Q: What surface of the target, Immunity protein 51 from Mycobacteriaceae, does this 85-residue minibinder cover?

The target sequence: MSADERRFWRTDTCSVWVGYDDDGALVFTGEDSGHLDGYEYEVTVGADQFDELRRALGADPAADVVDLVCRHAEEIMARGERTWLHDRGIERGFRSY

The starting binder: NKLEEKERAKELIKKLYRNAEHEKYGGAILVTLRKSEISKEDRELLLRYTKRAKGVDFFEAKNKKGETIFILQIGEDFAFKVLFN

The predicted pose of the binder on its target:
Amino acid sequence: MSADERRFWRTDTCSVWVGYDDDGALVFTGEDSGHLDGYEYEVTVGADQFDELRRALGADPAADVVDLVCRHAEEIMARGERTWLHDRGIERGFRSY
Amino acid sequence: NKLEEKERAKELIKKLYRNAEHEKYGGAILVTLRKSEISKEDRELLLRYTKRAKGVDFFEAKNKKGETIFILQIGEDFAFKVLFN
């Protein structure tokens, strides 16, 4: 994970960070310590999707997408980042450890 | 038929919410399931339904012990419409 990660979302049982990976993709990294011994995951949005992400959030075409998603964290987390991206037709990757 | 399948999927989601462990995940509800808590047929139903539905997602993950678990993630609007109506 990049050293430039920002805290995206935090509850009693879940912490999510967001940042850029080495390829310039947007990565949400989450840890859920809740049920079933917890799980860790990554949700990845490639740089080729950034214009669509900006349009979905009504942002300037040059907006920094890490900063952008952090400003809209409540909207995104009303569904969860995987679900929100899916609902907007934004291609995303998913890994769980 | 597809309308019947959509209704079966919604009823299954309600049943899992009522009967399985869940927690808040932002504005959404996160239902976590062991393999033993959901049949293969029901997993397949949810996968088909959530592929096209908005506001709800169903996917496989691994817990910290490396065990397969299933996550039903129910967005806030979907929950109001389907669970809390």

A: It covers the target's H35 to G38 loop, strand residues including Y39 and F94, and a mostly helical stretch from M77 to D87. Every structure and binding effect here is computed, not measured.

Q: That design is our first baseline. Binder G27 shares a backbone hydrogen bond with target M77. Does G27I confer improved recognition of the target?

A: No, predicted recognition worsens. Isoleucine keeps that bond and touches target W9 and A78, but binder Q73 loses its hydrogen bond to target R79. This loop may need glycine's flexibility.

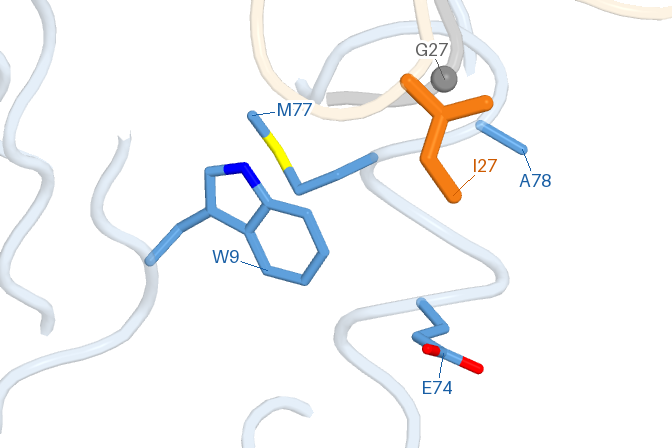
G27I near target W9, M77 and A78, with the old side chain gray, the new one orange and target residues blue. Only one of the repeated predictions is pictured each time, with dashes for its possible hydrogen bonds; the text counts only contacts that most of the models share.

Q: Binder Y25 contacts target C14, M77 and G80 and hydrogen-bonds to Y41 and E81; binder D77 pairs with target R79. What does Y25R+D77A do to the strength of the complex?

A: It is predicted to weaken it. Arginine forms a salt bridge with target E81 but leaves M77 and G80, while alanine makes no lasting contact. Either replacement could be responsible.

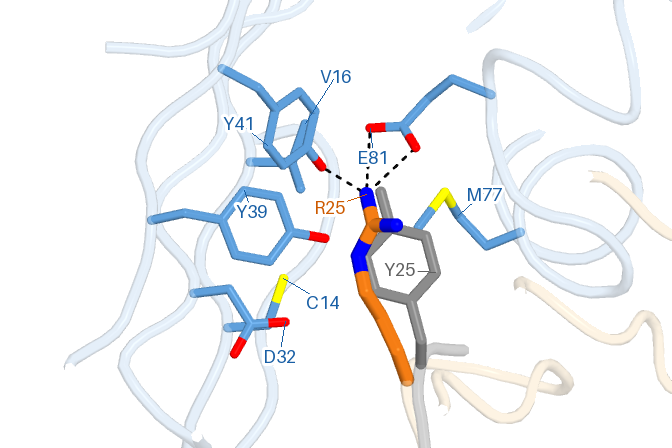
Y25R near target C14, Y41, M77 and E81.

Q: On the binder's strands, T32 touches target L36, and K62 has a backbone hydrogen bond to target S96. What would you anticipate from T32F+K62Q?

A: An improvement in predicted binding, making this the baseline. Phenylalanine rests against target H35, L36 and Y39, while glutamine keeps the backbone bond. The ring probably covers that patch better than small threonine, though this round doesn't separate the replacements.

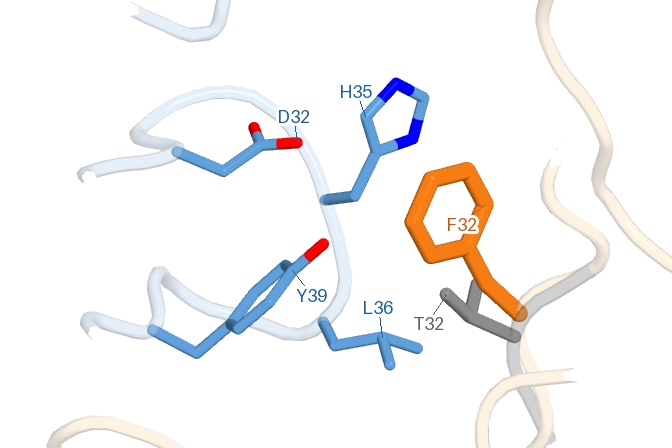
T32F beside target H35, L36 and Y39.

Q: Binder G55, in a loop, makes a backbone hydrogen bond to target D87. Does G55H improve recognition?

A: No, predicted recognition worsens sharply, and the binder has no reliable placement. The loop may lack room for a side chain there.

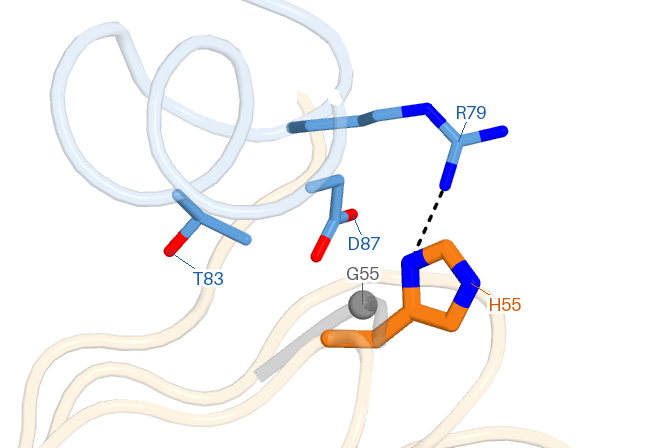
G55H near target R79, T83 and D87.

Q: Binder strand residues L33 and F59 respectively graze target L36 and lie against target R82 and F94. What does L33Y+F59L do to the complex?

A: It greatly weakens it in the prediction. Both positions keep their partners, so contacts don't explain the drop. Leucine may fit less well than a flat ring, or tyrosine may disturb the binder's fold.

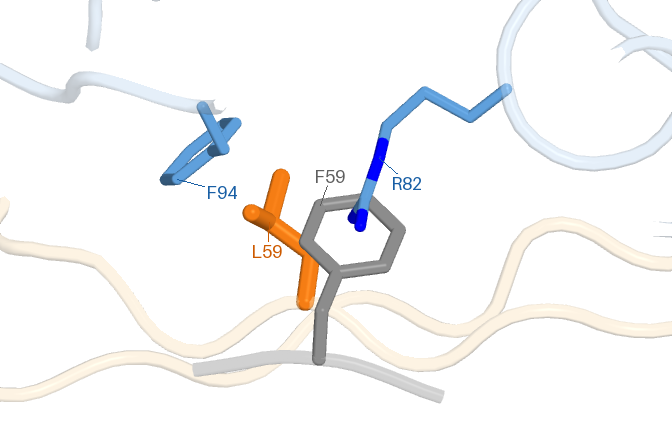
F59L beside target R82 and F94.

Q: Binder Y25, on the first strand, now touches target V16, M77, G80 and E81, hydrogen-bonding to Y41 and E81. What would you expect from Y25R alone?

A: Better predicted binding, and a new baseline. Arginine forms a salt bridge with target D32, hydrogen-bonds to Y39 and touches C14 and M77. Its charge plausibly suits this acidic neighborhood. The earlier decline may reflect D77A or the absence of binder F32.

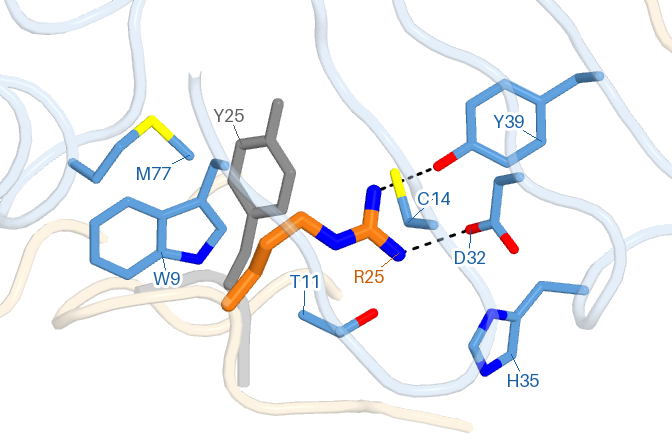
Y25R near target C14, D32, Y39 and M77.

Q: On the binder's strands, D57 pairs with target R82 and R92 and touches T83, to which binder Q73 hydrogen-bonds. Does D57S+Q73E improve recognition?

A: Yes, predicted recognition improves, and both join the baseline. Each hydrogen-bonds to target T83. Glutamate also contacts target G80 and pairs with R82, despite the like charge of E81 nearby. The acid may be better placed here, but neither replacement is isolated.

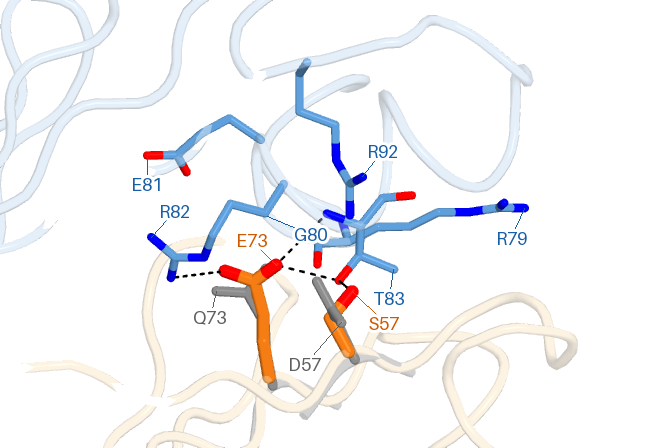
Q73E and D57S near target G80, R82, T83 and R92.

Q: Binder R25 contacts target C14, D32, Y39 and M77; binder A28 touches target R79 and bonds to the M77 backbone. What does R25K+A28P do to the complex's strength?

A: Nothing notable is predicted, so the baseline stays. Lysine pairs with target E81 instead of D32. Proline, lacking an amide hydrogen, loses the backbone bond but still touches target R79. Gains and losses may cancel.

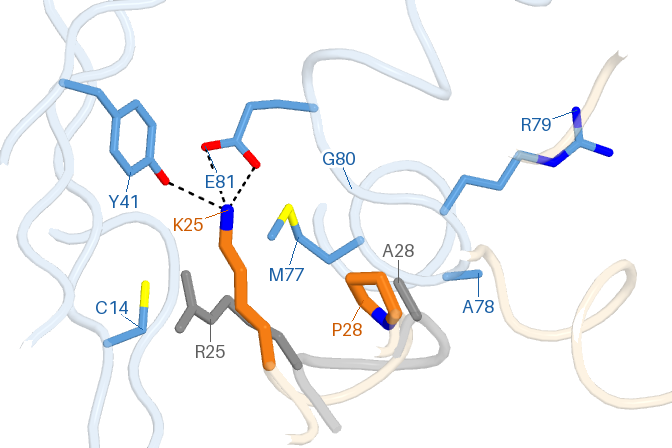
R25K and A28P near target Y41, M77, R79 and E81.

Q: Binder F32 covers target H35, L36 and Y39. If you tried F32L, what would you anticipate?

A: A decline in predicted binding. Leucine reaches the same residues, but hydrogen bonds from binder E21 to target H35 and binder A53 to target H86 disappear. A broad aromatic face probably fills this patch better.

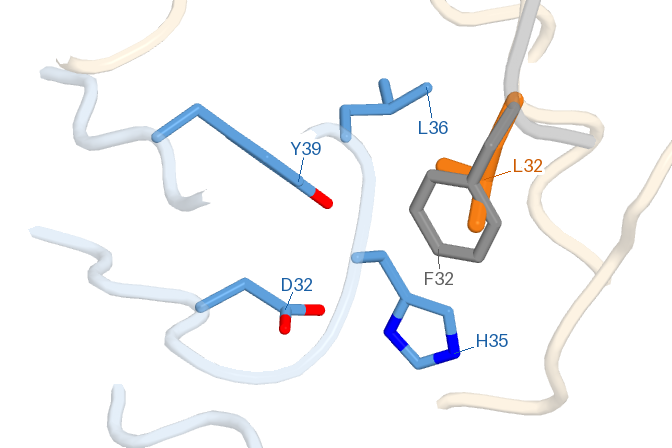
F32L beside target H35, L36 and Y39.

Q: Binder E23 hydrogen-bonds to target H35, and binder E73 engages target G80, R82 and T83. Does E23I+E73D confer better recognition?

A: No, it is predicted to be far worse, with no dependable bound arrangement. Isoleucine's side chain cannot hydrogen-bond, and aspartate has a shorter reach than glutamate; either could matter.

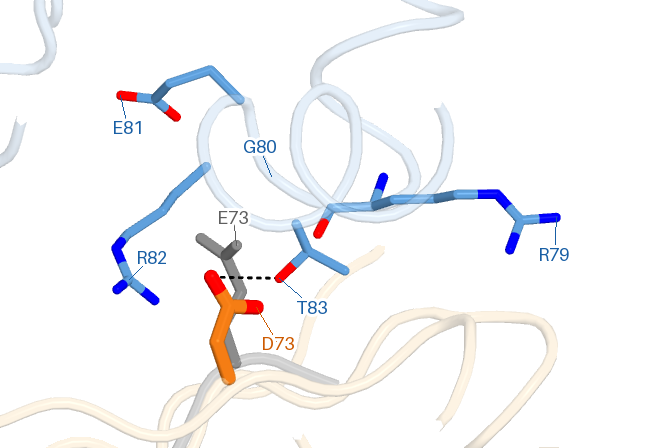
E73D near target G80, R82 and T83.

Q: Binder A20 sits in a loop without lasting target contact. What does A20S do to the complex?

A: Its predicted strength hardly changes, and the baseline stands. Serine also stays off the target. The salt bridge between binder D77 and target R79 disappears, suggesting it is dispensable.

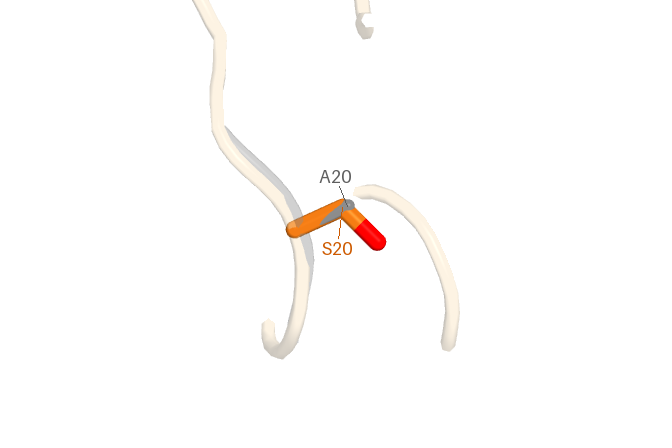
A20S in the binder.

Q: Binder L47, in a helix, has no stable target contact, and binder V56 only brushes target T83. What would you expect from L47K+V56I?

A: Essentially no predicted change, so neither is kept. Lysine finds no partner and isoleucine merely skims target T83 and H86. Both seem peripheral.

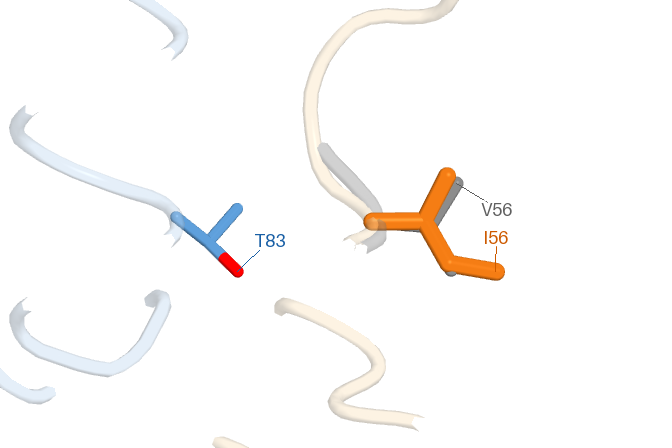
V56I near target T83.

Q: Binder S57 hydrogen-bonds to target T83, and binder F59 rests on target R82 and F94. Does S57Y+F59Y improve recognition?

A: No, predicted recognition falls steeply, leaving no trustworthy placement to inspect. Two tyrosines close together on one strand may crowd the target's helix.

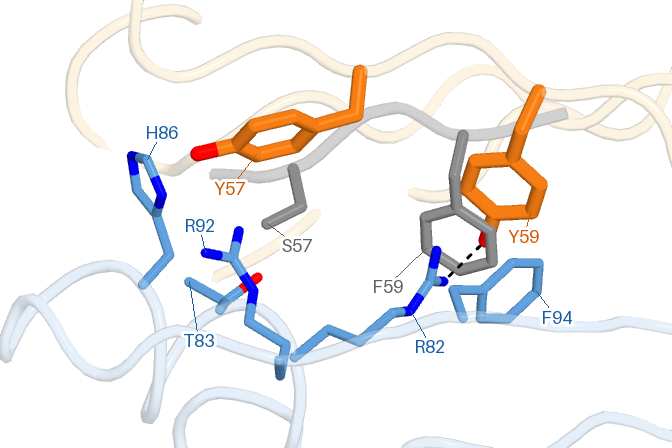
F59Y and S57Y near target R82, T83, H86 and F94.

Q: Binder L33 grazes target L36, and binder loop residue K54 leans on target D87. What does L33P+K54E do to the complex's strength?

A: It is predicted to weaken it greatly. Proline loses contact, and neighboring binder R34 lets go of target L36 and D37. Glutamate still touches target D87. Proline may distort the strand, the acids may repel each other, or both.

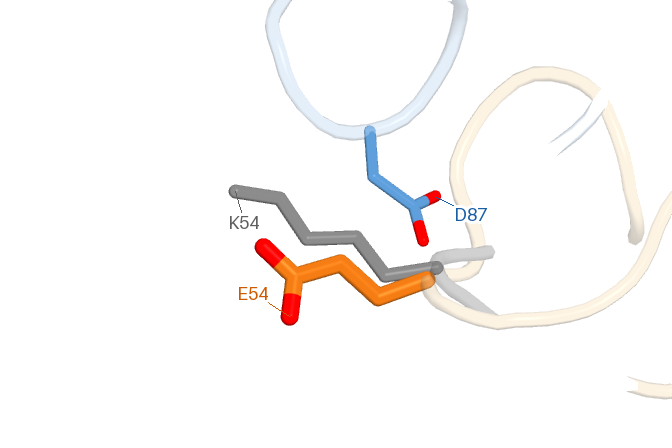
K54E beside target D87.

Q: With binder F59 against target R82 and F94, what would you anticipate from F59Y alone?

A: About the same predicted binding, so the baseline holds. Tyrosine keeps both partners, although binder E73 loses its salt bridge to target R82. This implicates S57Y, alone or in combination, in the earlier drop.

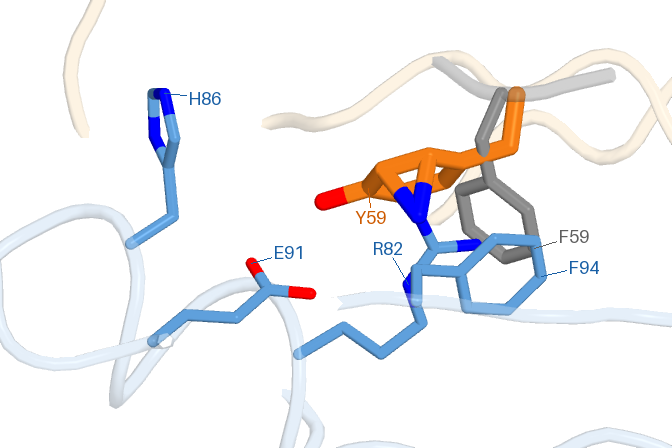
F59Y near target R82, H86 and F94.

Q: Binder F32 lies on target H35, L36 and Y39, and binder F59 on target R82 and F94. Does F32R+F59H improve recognition?

A: No, predicted recognition worsens. Both keep those partners; arginine adds a salt bridge to target D32, and histidine a hydrogen bond to R82. However, binder E21 and E23 lose their hydrogen bonds to target H35. The new bonds may not repay the cost of burying polar groups.

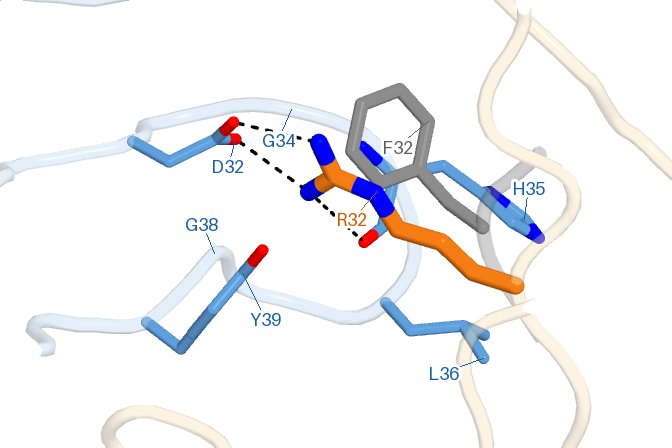
F32R near target D32, H35, L36 and Y39.

Q: Binder A28, on a strand, touches target R79 and bonds to the M77 backbone. What does A28M do to the complex?

A: It weakens the modelled complex severely. Methionine reaches target R79 and G80, but binder positions 25, 27 and 28 all lose their hold on target M77. The long side chain probably pushes the backbones apart.

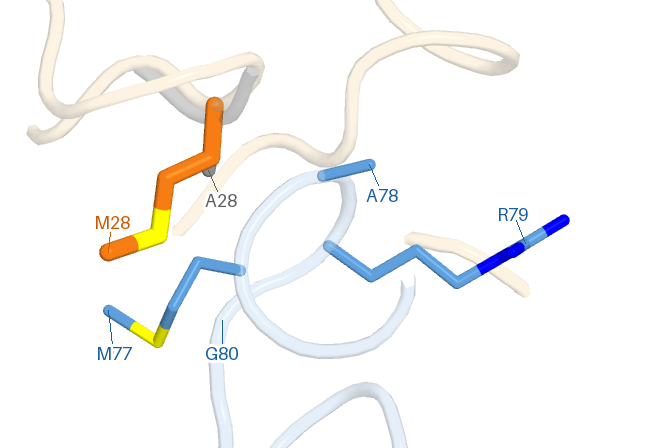
A28M near target M77, R79 and G80.

Q: Binder loop residue R34 touches target L36 and pairs with D37; binder E73 meets target G80, R82 and T83. What would you expect from R34Q+E73D?

A: A large predicted decline, with no convincing bound structure. Both rounds containing E73D end this way, which casts suspicion on the shorter acid, though losing arginine's charge could also contribute.

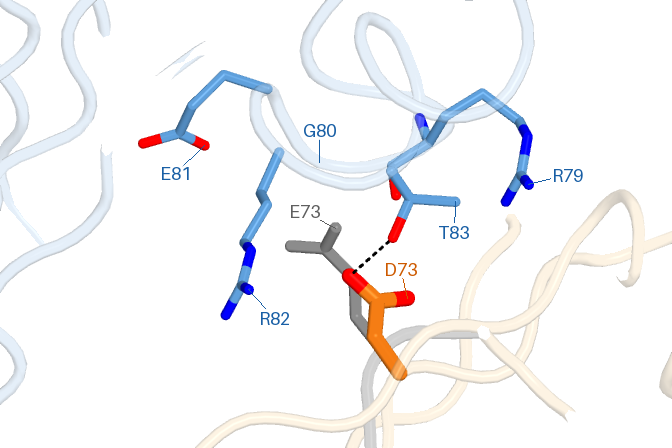
E73D beside target G80, R82 and T83.

Q: Which design comes out best overall?

A: The baseline carrying Y25R+T32F+D57S+K62Q+Q73E, predicted to bind far better than the start.

Its sequence: NKLEEKERAKELIKKLYRNAEHEKRGGAILVFLRKSEISKEDRELLLRYTKRAKGVSFFEAQNKKGETIFILEIGEDFAFKVLFN

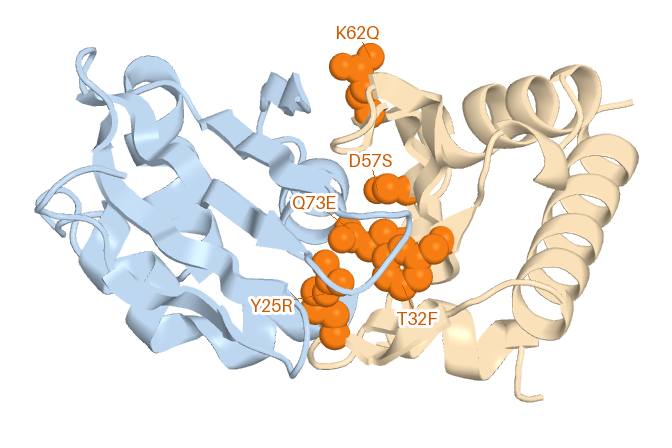
The final complex, with the target pale blue, the binder pale orange and changed side chains as orange spheres.

Q: What does this target want from a binder?

A: The predictions favor an aromatic ring at binder position 32, over target H35, L36 and Y39, and alongside it a positive residue at binder position 25, near target D32 or E81. They favor phenylalanine or tyrosine at binder position 59, against target R82 and F94, and the pairing of small, polar binder S57 with long, acidic E73 around target T83.

They also favor keeping binder G27 and G55 and a compact residue at 28, where the backbone makes hydrogen bonds to the target. Bulk at those positions, and probably at 57, is best avoided. E73D and replacements of binder L33 also look risky, though they appear only alongside other changes.